# Fitting a minibinder to a bacterial dodecin domain protein

A lone tryptophan marks the binding site on this target, a bacterial dodecin domain-containing protein. It sits on a helix beside a strand whose backbone is free to pair with a partner.

Target sequence: MANVEKVIEVVAQSEKSWEDAAREAVRVASTSLRNLSSISVKNFEATIQGGEITAYRVRAEISFALDSVEGEKGQHLPRTGSGLG

Starting minibinder, 86 residues: DSEESELNEDGTYILRFPKDPEARRRALAPLDIDPELADELYEAQIELIRLGPENAPPEVRRRYRERHARFLRIVLERLRARAAAQ

Structure prediction before any mutation:
């Protein structure tokens, strides 16, 4: 059984921290997706205004596993092989 | 949307802290940030994100907070110094 994962890119922002931004991204993704397996951060950004950090932004890829290939029995996947006839 | 840090016309500065160590050093070089501090903070940041901050051991969280505070203080000091020099 092949293990297939889908990857989505997300950008999340927080006024508190990069951890909070990433946690929010995962939390929101979890409401729509199942089997989240990993997050891979591509970039952290900070917005600085007036000598203070005003926003923390995380750009990341979130991976999640697909349970199975839907349509594995579709019309385009013949089961009979050359060895059988 | 580049990996480089930038100062916008309204005085907003976008600090970029990318995954690739060489790109990260280039992004932070104008602020003369210690590369070792930057690398250590990046790795600690990634670990906290993977664990979930509330699940990380207390000593890991404390070490991260100390490095994070030092890093931000240095960044802000360097930005003020650059603004004063320009």

The binder's second strand pairs with the target from K42 to I48. Its second helix covers target W18, E19 and F44, while its third reaches target I48, G51 and I53. All structures and binding effects here are a model's predictions, presumably reasonable but not measured. Each mutant is made from the best design so far, called the template.

## 1. R50D

What happens when R50D reverses a charge on the binder's second helix?

Result: Predicted affinity is about the same, and the template stays. Neither arginine nor aspartate makes lasting contact with the target, which probably explains the indifference.

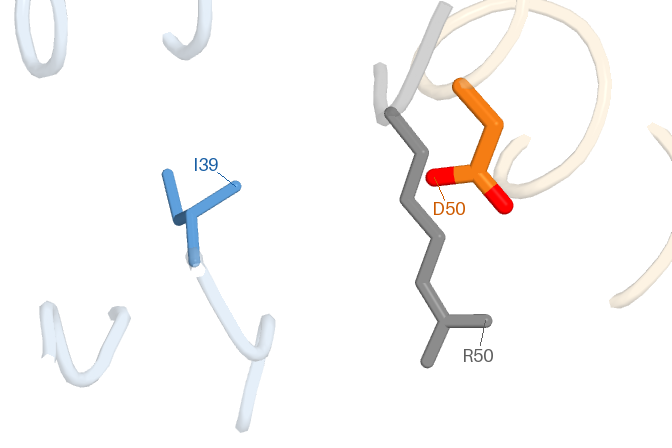
R50D is shown with target I39, with the old side chain gray, the new one orange and the target blue. Here and below, any dashes link polar atoms that lie close in one sampled model; the text goes by what most predictions agree on, which may be fewer bonds.

## 2. Y42F

How does the design respond when Y42F removes a hydroxyl from the second helix?

Result: Predicted affinity increases, and this mutant becomes the template. Both rings rest against target F44, so the contacts alone do not explain the gain. Plausibly, phenylalanine suits this greasy spot because it has no polar group to bury.

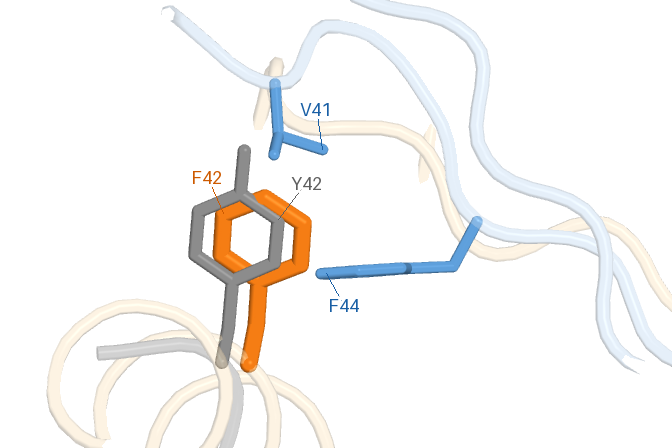
Y42F is shown with target V41 and F44.

## 3. L72E

What does L72E do by placing an acid on the third helix?

Result: The mutant scores about level with the template and is not kept. Glutamate leans on target I53 as leucine does, perhaps using the nonpolar stem of its side chain.

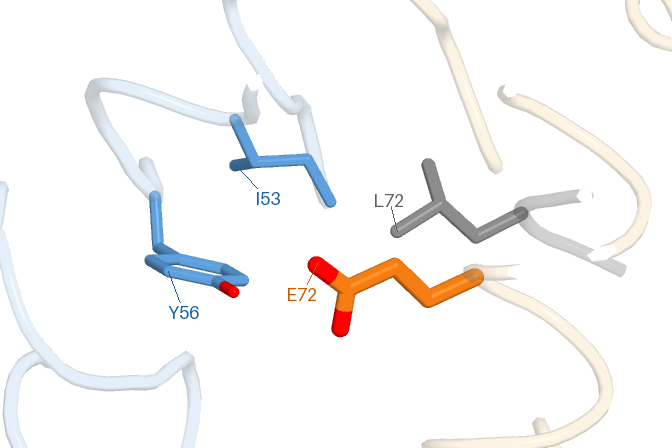
L72E is shown with target I53 and Y56.

## 4. F17A, I46V, L76H and L79W

What follows from F17A on the pairing strand, I46V on the second helix, and L76H and L79W on the third?

Result: Predicted affinity decreases, so the template stands. Binder A17 keeps the backbone hydrogen bond to target F44 but loses the ring's packing against W18 and F44. Binder V46 no longer reaches target V41, H76 only grazes target G51, and W79 meets target G50 instead of I48. Thinner hydrophobic packing is a likely cause, though no single mutation can be blamed.

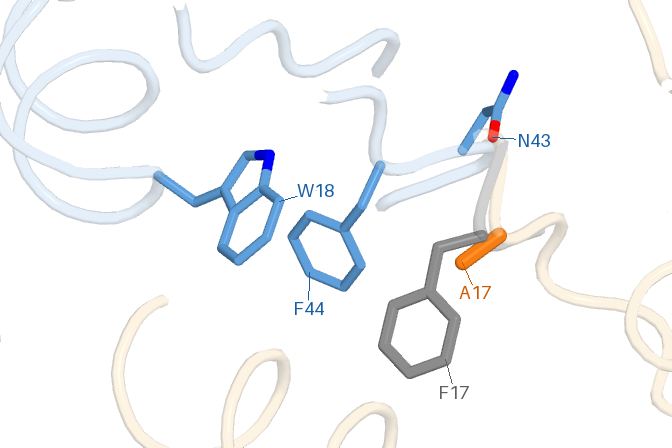
F17A is shown with target W18, N43 and F44.

## 5. T12F

How does T12F, an aromatic ring early in the pairing strand, fare?

Result: This mutant is expected to be a weaker binder and is dropped. Threonine brushes target T47, I48 and Q49. Phenylalanine settles against Q49, while binder I14 loses its contact with target T47. A ring on polar glutamine may be poor compensation for that loss.

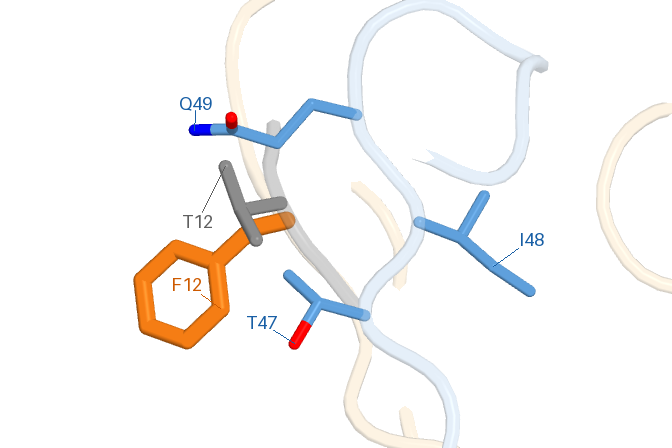
T12F is shown with target T47, I48 and Q49.

## 6. Y13L, K19Q, Y64F and L76Y

What if Y13L on the strand and K19Q in the following loop join Y64F and L76Y on the third helix?

Result: The mutant scores far below the template, which stays. Binder positions 13 and 19 keep their backbone bonds and packing with target I48 and K42. Binder F64 loses a faint contact with target E19, and Y76 reaches target I48 as binder L79 loses it. The tyrosine may crowd its neighbour, but these modest shifts do not clearly explain so large a drop.

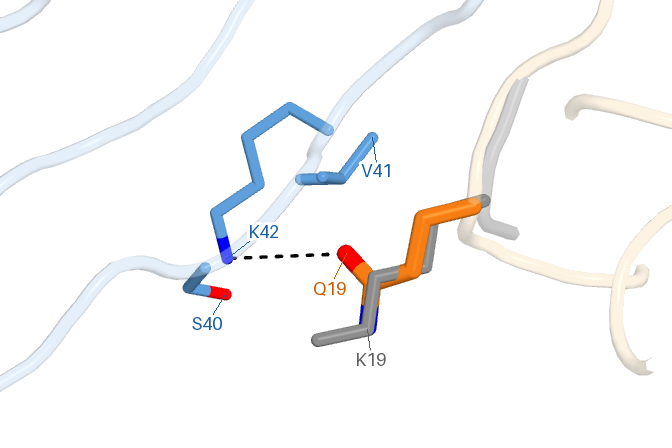
K19Q is shown with target S40, V41 and K42.

## 7. H68D

What is the effect of H68D, a short acid on the third helix?

Result: Predicted affinity decreases, and histidine is retained. It lightly touches target W18, I53 and Y56, whereas aspartate just reaches target E19. Binder Q45 also loses its hydrogen bond to that glutamate. Repulsion between the two acids is a reasonable suspect.

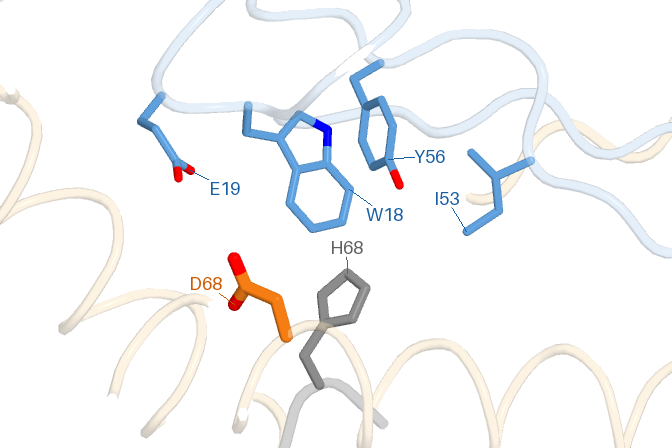
H68D is shown with target W18, E19, I53 and Y56.

## 8. L15K

What happens when L15K puts a charge midway along the pairing strand?

Result: Predicted affinity decreases sharply, and the mutation is discarded. Leucine packs against target A46 and shares a backbone hydrogen bond with it. With lysine, the binder cannot be placed reliably, so its contacts are unknown. The cost of burying a charge in a nonpolar seam could be responsible.

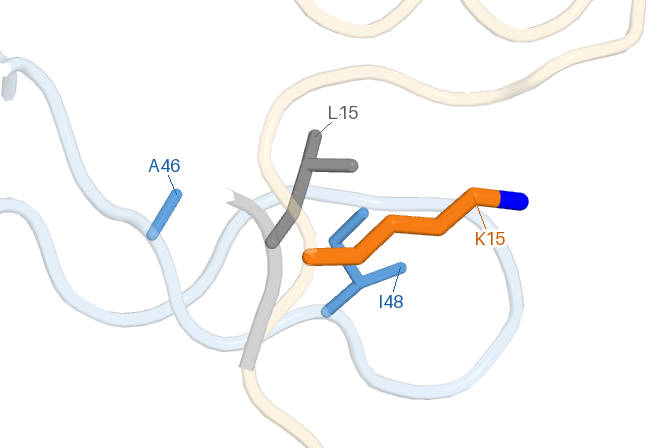
L15K is shown with target A46 and I48.

## 9. T12K, L15I, K19Y and Y64P

How do T12K and L15I on the strand combine with K19Y in the loop and Y64P on the third helix?

Result: The mutant is expected to be a much weaker binder, so the template stands. Binder I15 shifts its packing from target A46 to I48, K12 meets target Q49, and Y19 adds target V41. Binder L76 and L79 lose their contacts with target G51 and I48, and binder R16 nears the like-charged target R59. Proline may distort the third helix, but its effect is not isolated.

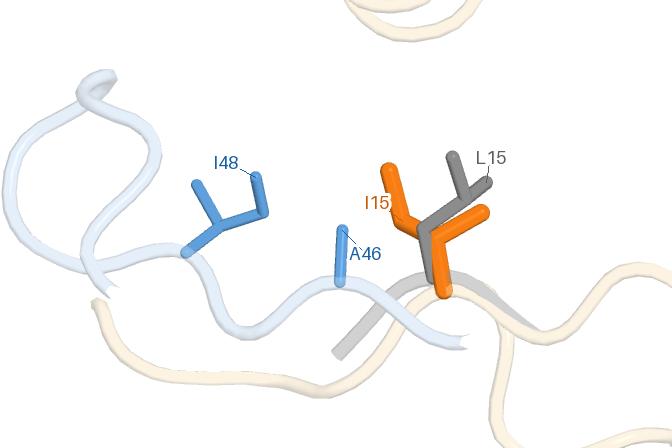
L15I is shown with target A46 and I48.

## 10. P18E

What comes of P18E, at the end of the pairing strand?

Result: It scores below the template and is set aside. Proline only skims target K42 and N43, while glutamate packs against N43 and hydrogen bonds to it. The added contacts do not explain the decline. Proline's rigid ring may help hold the strand's end in shape.

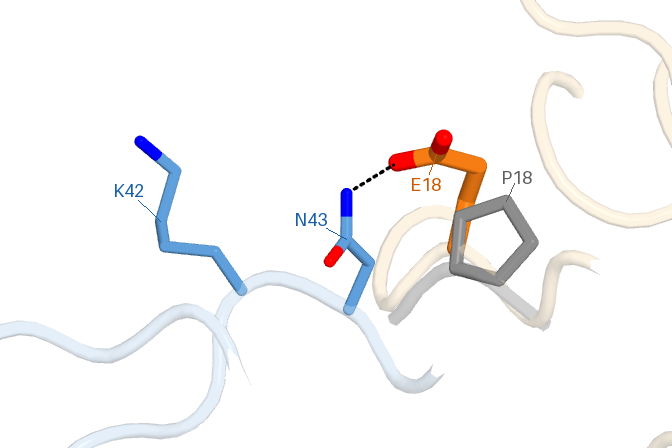
P18E is shown with target K42 and N43.

## 11. K19R, Q45R, L48T and L72E

Where does the design land with K19R in the loop, Q45R and L48T on the second helix, and L72E on the third?

Result: Predicted affinity is essentially unchanged, and the template stays. Binder R19 gains a hydrogen bond to the backbone of target V41, and E72 gains one to target Y56. However, binder R45 lacks glutamine's bond to target E19, which T48 scarcely reaches. Gains and losses may cancel.

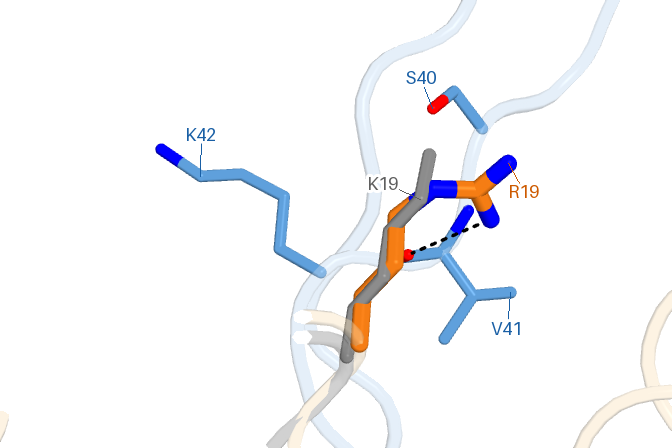
K19R is shown with target S40, V41 and K42.

## 12. L72F

What does an aromatic ring do on the third helix, in L72F?

Result: The mutant is expected to be a stronger binder and becomes the template. Leucine packs only against target I53, but phenylalanine spans target W18, A46, I48 and I53. It appears to fill a hydrophobic hollow that neither leucine nor glutamate fills.

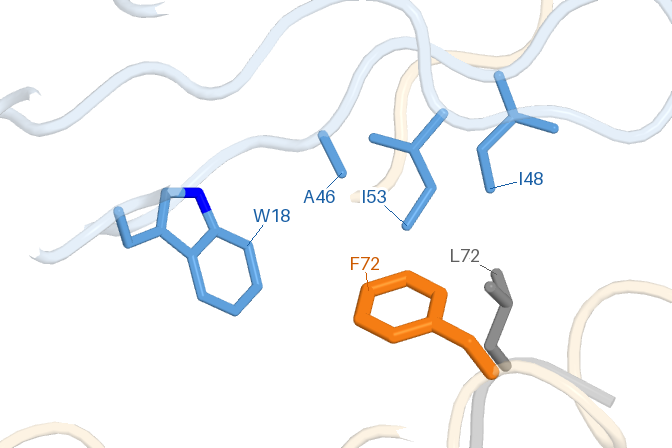
L72F is shown with target W18, A46, I48 and I53.

## 13. F17W

How does the pairing strand respond to the larger ring of F17W?

Result: Predicted affinity decreases, leaving the template in place. Tryptophan keeps the packing against target W18 and F44 and the backbone bond to F44, so the contacts offer no explanation. The space may be too tight for it.

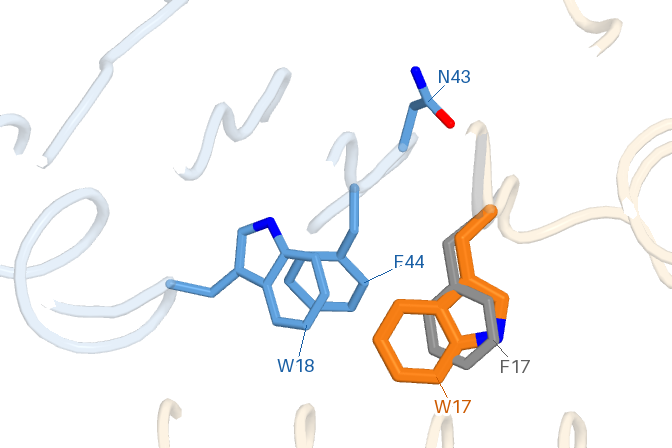
F17W is shown with target W18, N43 and F44.

## 14. K19E

What happens when K19E reverses the charge in the binder's loop?

Result: The mutant scores about even with the template and is not adopted. Glutamate keeps the backbone bond and packing with target K42 and adds a salt bridge to it. Such pairs often yield little where water competes for the charges, as may happen here.

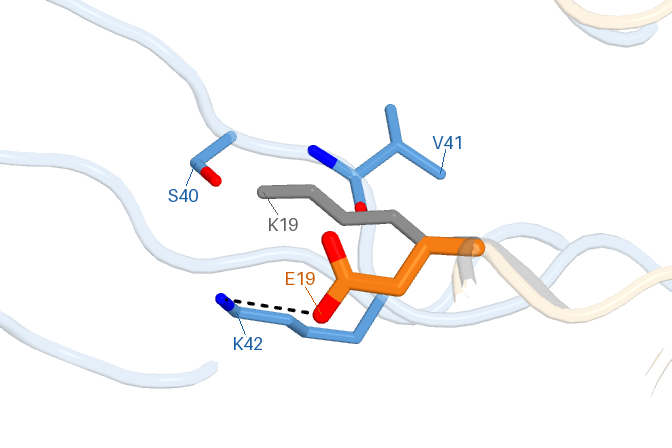
K19E is shown with target S40, V41 and K42.

## 15. F17L, K19E, D32G and I46S

What if K19E comes with F17L on the strand, D32G in another loop and I46S on the second helix?

Result: Predicted affinity increases, and all four mutations enter the template. Binder L17 keeps its backbone bond but gives up packing against target W18 and F44, and binder E19 again forms a salt bridge with target K42. Position 32 makes no lasting contact either way.

The small binder S46 draws back from target V41 and F44, while binder F42 and I49 now reach V41, with I49 also meeting target I39. Some contacts with target T47 and E19 are lost. Smaller side chains may let the helix settle differently, but no mutation earns the credit alone.

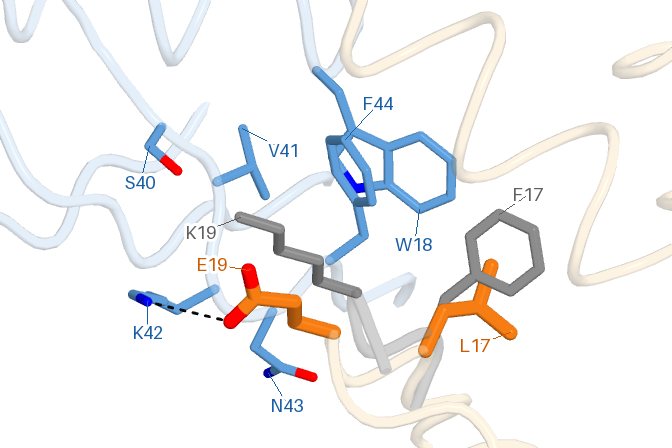
K19E and F17L are shown with target W18 and S40 through F44.

## 16. P18L

How does P18L, a nonpolar replacement at the strand's end, fare?

Result: It scores below the template, so proline stays. Leucine rests on target N43, which proline only skims. Binder I14 and L17 gain packing, but binder F42 loses target V41. Since glutamate also does worse here, proline's backbone constraint may matter more than added contact.

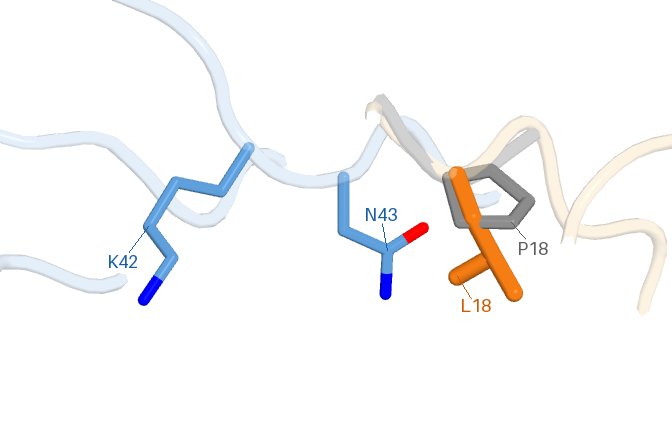
P18L is shown with target K42 and N43.

## What this target wants

The best design is mutant 15, carrying F17L, K19E, D32G, Y42F, I46S and L72F. It scores far above the starting design, and its interface is confidently predicted.

Final sequence: DSEESELNEDGTYILRLPEDPEARRRALAPLGIDPELADELFEAQSELIRLGPENAPPEVRRRYRERHARFFRIVLERLRARAAAQ

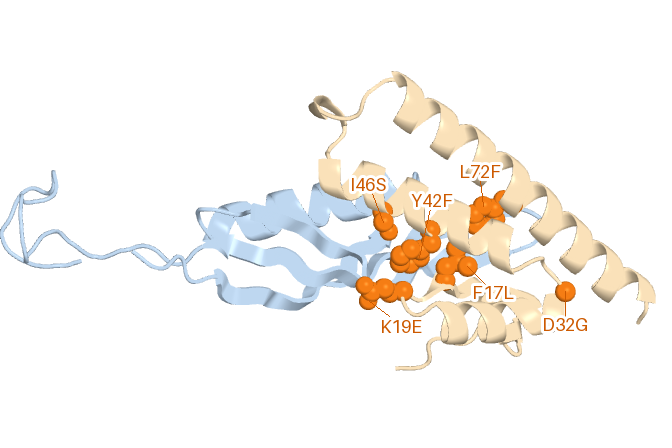
The final complex shows the target in pale blue, the binder in pale orange and the changed side chains as orange spheres.

The predictions favor a binder whose positions 13, 15, 17 and 19 pair, backbone to backbone, with target I48, A46, F44 and K42. Along this stretch they prefer threonine at 12, leucine at 15, leucine or phenylalanine at 17, and proline at 18, while 19 accepts either charge.

On the helices, they favor nonpolar cover: binder F42 and I49 over target V41 and F44, F72 among target W18, A46, I48 and I53, and L76 and L79 on target I48. They argue against lysine at binder position 15, phenylalanine at 12, tryptophan at 17, replacing proline at 18, and aspartate at 68 near target E19.